# Side chain by side chain: a minibinder for an archaeal transcription regulator

The target is a predicted transcription regulator from Euryarchaeota.

Target sequence: MQKKKYHGPVEATADILSGRWKPLILWALRDGTLRFGQIEEELSAYKPNITQRMLTKQLRELENDGLIARKVYPEVPPRVEYTLTERYRSLMPIVEQMYNWGKEHMADRIEHE

Starting minibinder: SETPSQRMSRALREGDFDEFGEAFEEMLDELRAMARAGSDPRDIAEALVAILYWYGALFDQLDRVKAARNS

In silico complex, binder last:
């Protein structure tokens, strides 16, 4: 399967981070593997305006981008599970370090209202 | 009018994660347009840093909301 090509690493990184609900979905998966209904349940407390059809679409896009793995177990009915990939997990420390650095070193420059 | 950063800050404070996602996606669209246009690398780097900051802020807030519900 061919994957999208980018003009450089900035575009690639921005595209990987993009998606209106994708960060919430990725956050829901941070502690381990979930099934579709468990992802829905995790997100329900945050009341996102996302339908089941849209969630399915977002999960497929995340799988296509290599950020989650979708595993189908041959049961009746089939059990489908979603897990964060190492590609995404390797990004999380970078994000945490950037956020924490800004929080610690730029606190006096951050608007709080 | 509100800046994207002000929208995201307010959205996180109010627990409006749909509004946050919309504003965040607008910032990402701007970064992609800058990268394709060959904008000044310093402007592109600044935009990327801001995006990474807000991504982390989102996760931090989601963790806090979850912790408050479970306490």
């Amino acid at each position: 399967m061919q994957k999208k090509k980018y003009h450089g690493p900035v575009e690639a990184t921005a595209d990987i981070l993009s998606g209106r609900w994708k960060p919430l979905i990725l956050w829901a998966l941070r502690d381990g593997t979930l099934r579709f209904g468990q992802i829905e349940e995790e997100l329900s407390a945050y009341k996102p305006n996302i339908t089941q059809r849209m969630l399915t679409k977002q999960l497929r896009e995340l799988e296509n981008d290599g950020l989650i793995a979708r595993k189908v177990y041959p049961e009746v009915p089939p059990r489908v599970e979603y897990t964060l990939t190492e590609r995404y997990r390797s990004l999380m420390p970078i994000v945490e370090q950037m956020y924490n650095w800004g929080k610690e070193h730029m606190a006096d420059r951050i608007e709080h209202e | 009018s509100e800046t994207p950063s002000q929208r995201m800050s307010r959205a996180l404070r109010e627990g409006d994660f749909d509004e946050f996602g919309e504003a965040f996606e607008e910032m990402l669209d701007e970064l992609r347009a800058m990268a394709r246009a060959g904008s000044d690398p310093r402007d592109i780097a600044e935009a990327l840093v801001a995006i990474l900051y807000w991504y982390g802020a989102l996760f931090d807030q989601l963790d806090r909301v979850k912790a408050a519900r479970n306490s």

Every structure and outcome here is computed rather than measured, with binding judged by scoring the interfaces of predicted complexes.

## Helix 1 and the target's tail

What does S9->A do in the binder's first helix? The variant ties in silico with its parent, the best design so far, so serine stays. S9 only grazes the target's E111, and alanine has no consistent partner, so there is probably little to lose. Elsewhere, a salt bridge between binder D60 and target K103 disappears at no apparent cost.

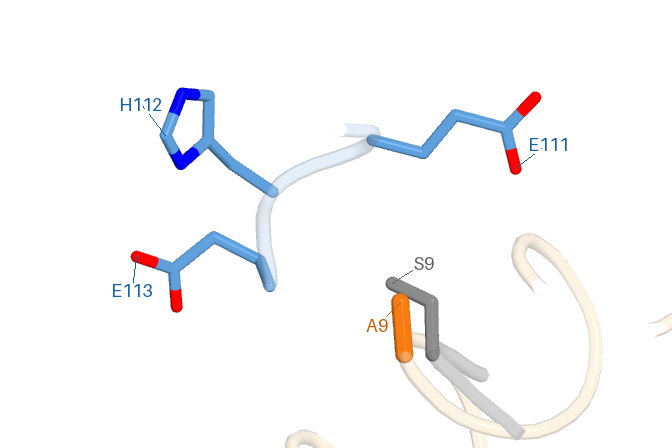
S9->A near target E111, H112 and E113, with the old side chain in gray, the new one in orange and target residues in blue. Only one of the repeated predictions is pictured each time, with dashes for its possible hydrogen bonds; the text goes by what most predictions agree on, which may be fewer bonds.

## The hydrophobic face of helix 3

How does L62->W fare, late in helix 3? It is predicted to destabilize the complex and is dropped. Leucine nestles against the target's L24, W27 and Y46. Tryptophan keeps those partners and adds A28, E42 and L43, while binder K66 loses its packing against target W27. The large ring may crowd a site that leucine already fills, a reminder that extra contacts need not mean a better fit.

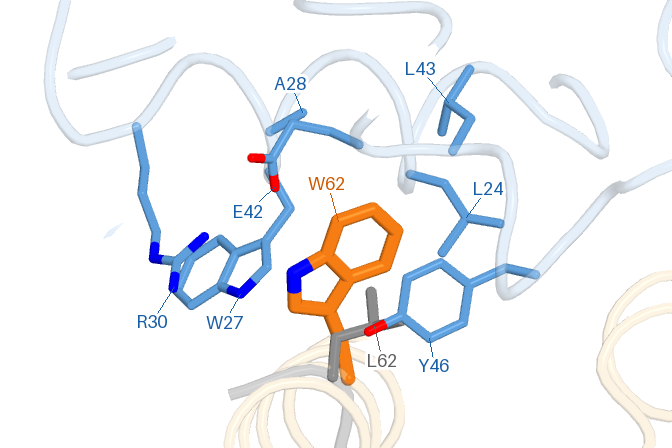
L62->W among target L24, W27, A28, E42, L43 and Y46.

What about L48->Y, earlier in the same helix? The score is about the same, and leucine remains. L48 brushes the target's T13, whereas tyrosine rests against it and forms a hydrogen bond. A hydroxyl group must give up bonds to water to make such a contact, which could explain the lack of a net gain.

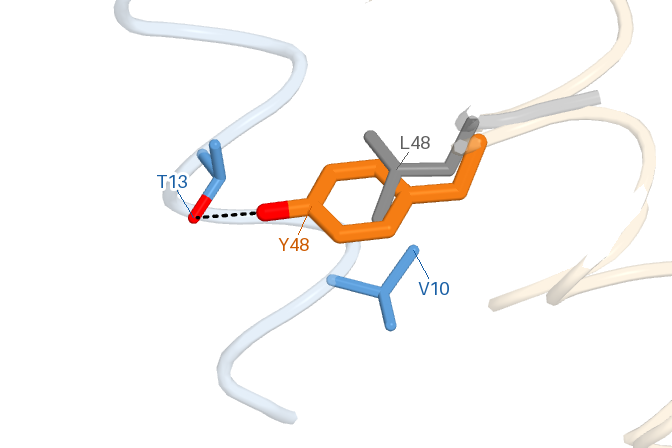
L48->Y beside target V10 and T13.

Does V49->M change the picture? This variant outperforms the parent in silico and takes its place. Both side chains lie against the target's M98, so the contacts alone do not explain the gain; the longer, more flexible methionine may simply fit more snugly. The salt bridge from binder D60 to target K103 is lost here too, suggesting that it is dispensable.

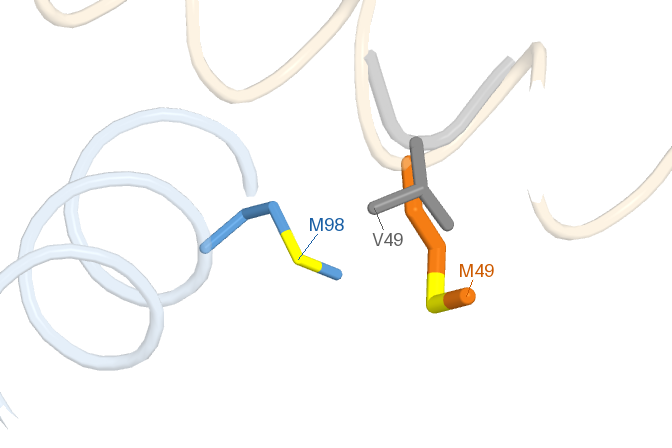
V49->M next to target M98.

What happens with F59->M? Predicted binding is essentially unchanged, and the parent keeps phenylalanine. The ring touches the target's P23, W27 and M92, while methionine reaches only P23 and W27. A hydrogen bond from binder R69 to target Y46 also goes. A flexible hydrophobic chain seems able to do most of the aromatic ring's job.

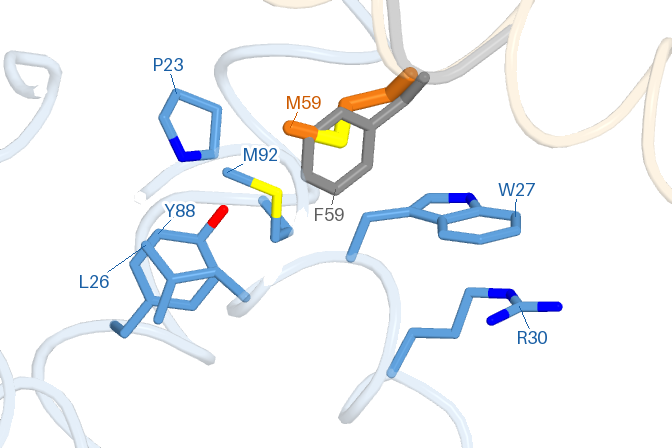
F59->M with target P23, W27 and M92 among its neighbours.

## The binder's N-terminus

Does P4->L matter at the start of helix 1? The variant is level with the parent by the score and is not carried forward. Neither residue makes a lasting contact with the target, which probably explains why exchanging a rigid proline for leucine has so little effect.

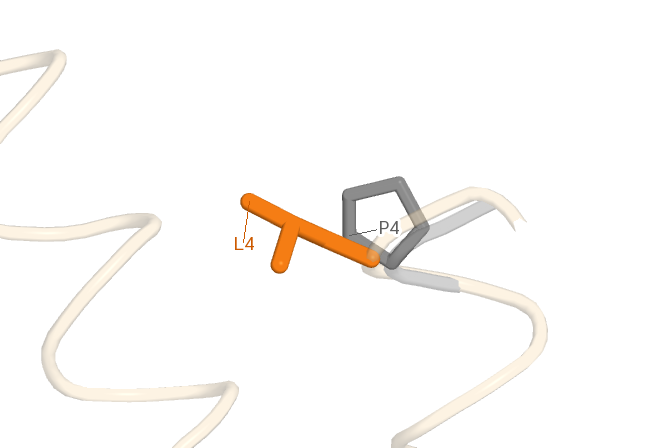
P4->L, with no target residue near enough to be drawn.

## Helices 2 and 3 across the target

How does the pair A35->V/I51->A perform? It is expected to be a stronger binder, and both mutations pass into the parent. In helix 2, valine meets the target's V10 as alanine does, but offers more hydrophobic surface. In helix 3, position 51 only skims target L17 before and after.

New contacts appear around them: binder F24 settles against target L17, binder L48 against target V10, and binder R36 hydrogen bonds to target H7. The helices may be seating themselves more closely, but neither mutation can be credited alone.

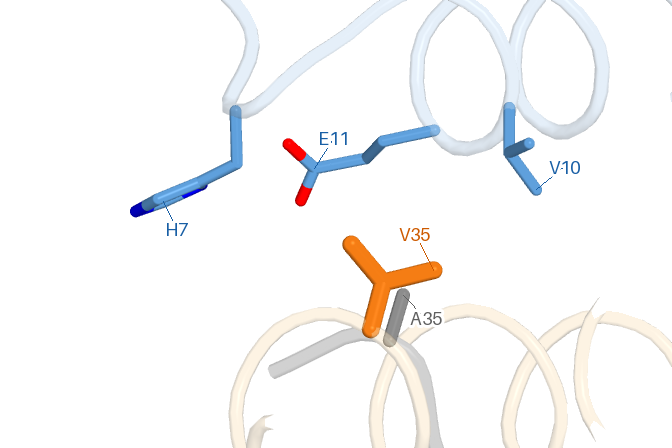
A35->V near target H7, V10 and E11.

What comes of D18->N/L62->V? The combination is inferior by the score and is set aside. In helix 2, D18 makes a backbone hydrogen bond to the target's R20; asparagine instead bonds to the backbone of target K47 and N49, while still touching W21. At binder position 62, valine holds on to target W27 and Y46 but loses L24. Either change could be responsible, although together with the tryptophan variant this hints that leucine is a good size for the site.

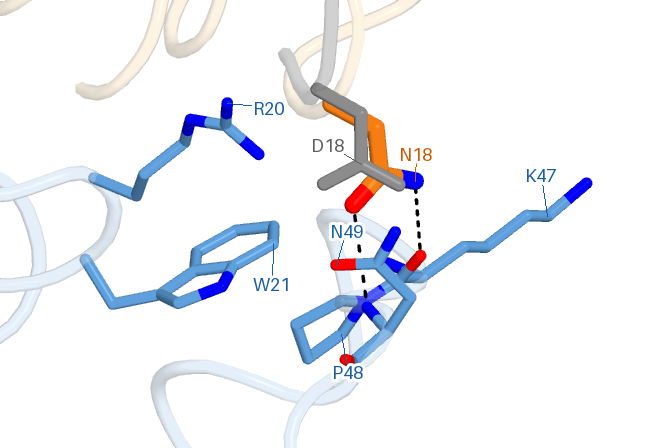
D18->N among target R20, W21, K47 and N49.

And L52->V, in the middle of helix 3? It underperforms in silico, so leucine is retained. L52 spans the target's L17 and M98, whereas valine touches V95 and M98 and no longer reaches L17. The shorter side chain probably fills this hydrophobic patch less well, and valine's branching close to the backbone is also less comfortable in a helix.

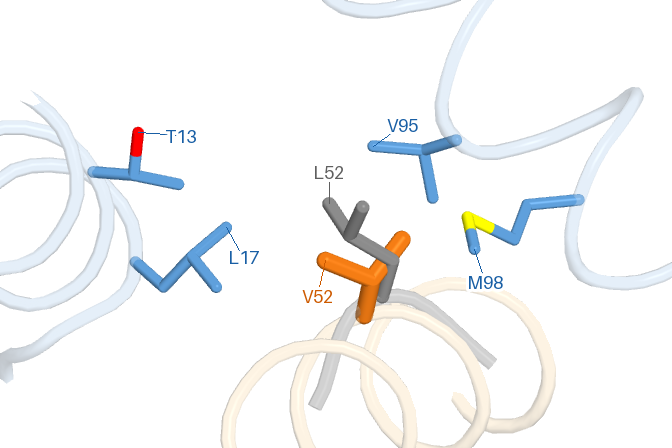
L52->V surrounded by target T13, L17, V95 and M98.

## Around the target's C-terminal loop

Does S9->A behave differently in the current parent? It makes no appreciable difference to the score, and S9 stays. Serine and alanine both have just a glancing contact with the target's H112. The hydrogen bond between binder R36 and target H7 vanishes, which suggests that it contributes little.

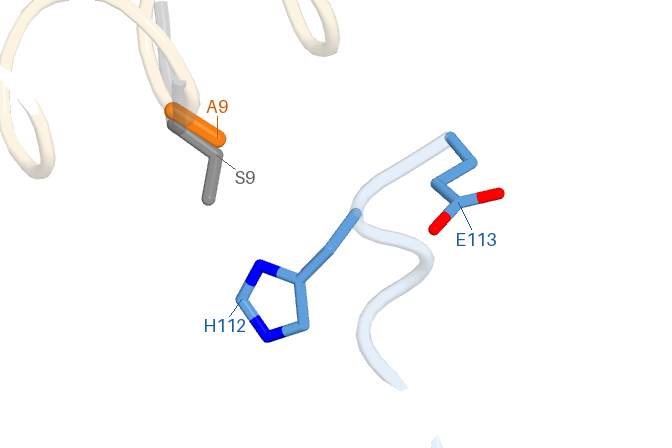
S9->A beside target H112 and E113.

What does Q6->N do, a turn earlier in helix 1? The variant is expected to bind about as well as the parent and is not adopted. Glutamine leans on the target's E111, while the shorter asparagine scarcely reaches E113. A salt bridge from binder R32 to target D15 also drops out. Chain ends are often mobile, so contacts with this tail may be worth little.

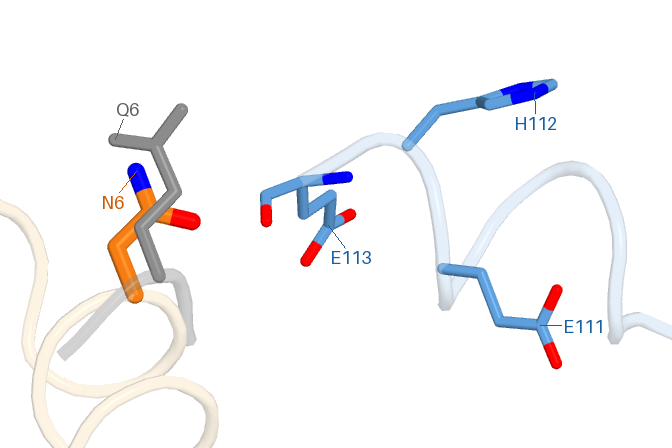
Q6->N near target E111, H112 and E113.

How does A50->M fare in helix 3? It is predicted to stabilize the complex, and this variant becomes the parent. Alanine has no persistent contact with the target, and methionine only just reaches the target's I110. So light a touch does not account for the result. The longer chain might cover the edge of the hydrophobic interface or support the binder's own fold.

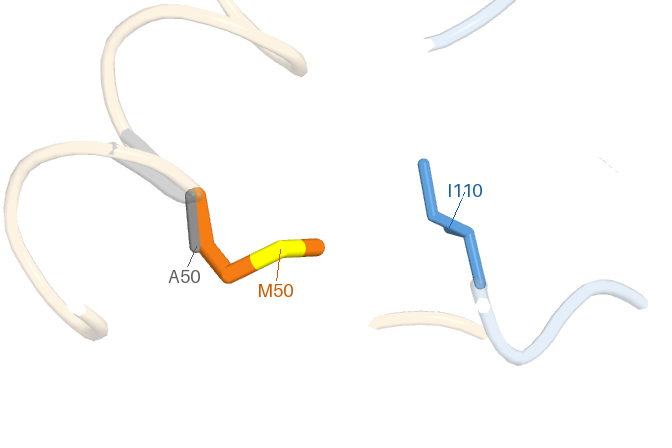
A50->M next to target I110.

## The charged side of helix 2

What is the effect of D18->E/R32->Q? The variant is expected to be a weaker binder, and neither mutation is kept. In this parent, D18 forms both a salt bridge and a backbone hydrogen bond with the target's R20. Glutamate trades these for a salt bridge to target K47 and a hydrogen bond to N49.

Meanwhile, binder R32 pairs with target D15 and hydrogen bonds to S18, but the neutral glutamine shifts to target E11 and A14. The new contacts apparently fail to make up for the old, though the cost cannot be assigned to one position.

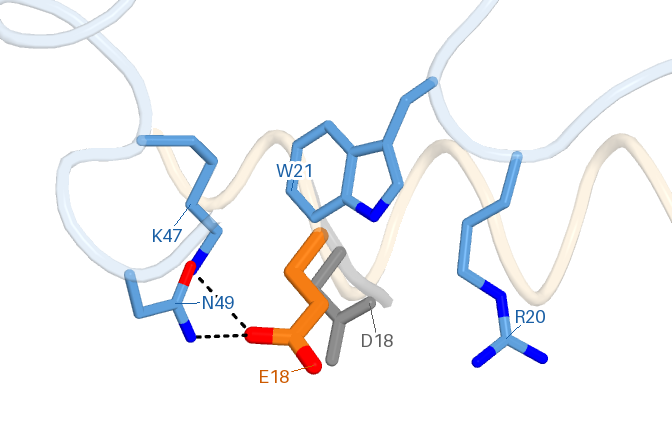
D18->E among target R20, W21, K47 and N49.

## The patch around target M98 and Y99

Where does M49->H/Y53->W land? It underperforms the parent in silico and is discarded. Histidine still meets the target's M98 and adds W101, but brings a polar ring into hydrophobic surroundings. Tryptophan keeps the tyrosine's contacts with target Y99 and G102 and gains a hydrogen bond to the Y99 backbone, yet loses I110. The added polarity, the lost packing or both may be to blame.

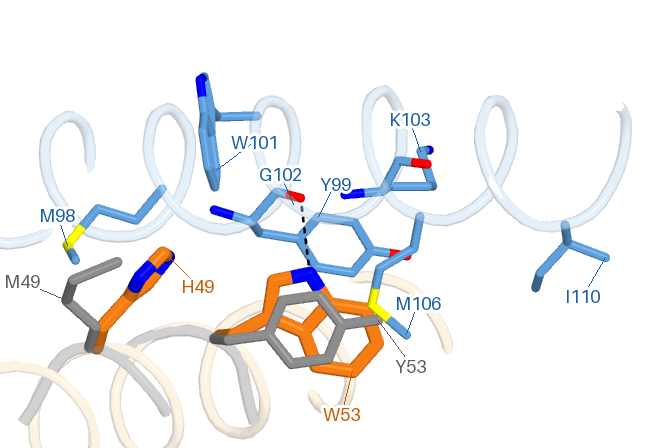
M49->H/Y53->W facing target M98, Y99, W101, G102 and I110.

## Polar contacts from helices 2 and 1

What does R32->K do on its own? The two designs are comparable by the score, so arginine stays. Lysine preserves the salt bridge with the target's D15 and the hydrogen bond to S18, and also lies against A14 and D15. Either positively charged side chain appears to suit this acidic spot.

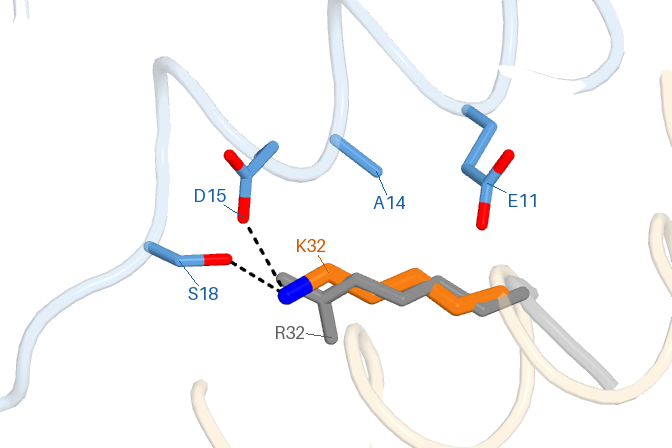
R32->K near target E11, A14, D15 and S18.

And S9->A, now that the parent carries M50? The predicted stability of the complex hardly moves, and the parent is unchanged. Here serine rests on the target's H112 and hydrogen bonds to the backbone of E113, while alanine keeps only the H112 contact. A hydrogen bond at the very end of the target's chain seems to add little.

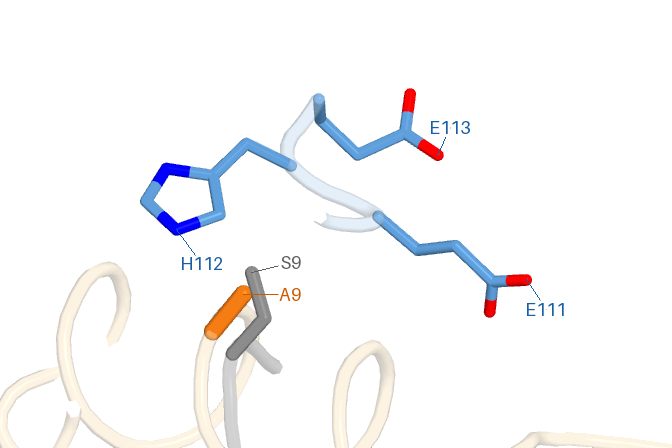
S9->A alongside target E111, H112 and E113.

## The interface as a whole

The best design carries A35->V/V49->M/A50->M/I51->A. It far outperforms the starting minibinder in silico, and its interface is predicted with confidence.

Its sequence is: SETPSQRMSRALREGDFDEFGEAFEEMLDELRAMVRAGSDPRDIAEALMMALYWYGALFDQLDRVKAARNS

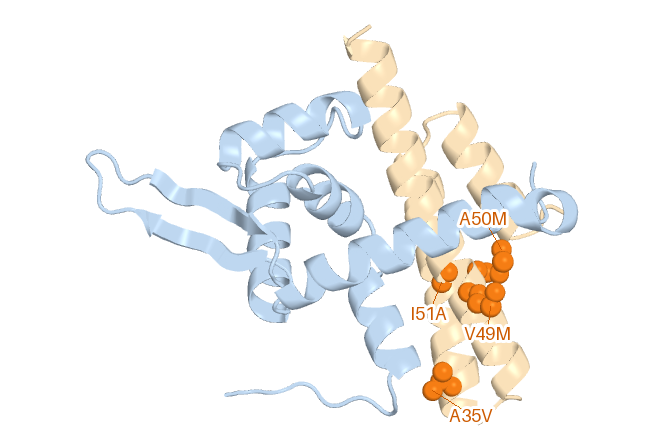
The final complex, with the target in pale blue, the binder in pale orange and the side chains that differ from the start as orange spheres.

The predictions favor a binder that lays a long hydrophobic face across this target. On helix 3, M49 and L52 cover target M98, with L52 also reaching L17. Binder Y53 meets target Y99 and I110, and binder Y55 sits among target L17, P23 and V95 while hydrogen bonding to Y88. Binder position 59 accepts phenylalanine or methionine against target P23 and W27, and leucine at 62 fits target L24, W27 and Y46. Methionine is favored at both 49 and 50, as is the pairing of V35, over target V10, with a small A51.

Around that face, the best model matches charges: binder D18 and E22 with target R20, binder R36 with target E11, and binder R32, where lysine serves as well, with target D15. On helix 3, D63 and K66 pair with target R30 and E42, respectively, though no variant changes those two binder residues.

The predictions argue against tryptophan at binder position 62 and valine at 52. They also disfavor D18->N/L62->V, D18->E/R32->Q and M49->H/Y53->W as pairs, while the changes at positions 4, 6 and 9 offer nothing. Above all, they favor hydrophobic side chains sized to their sites on helices 2 and 3, bordered by complementary charges.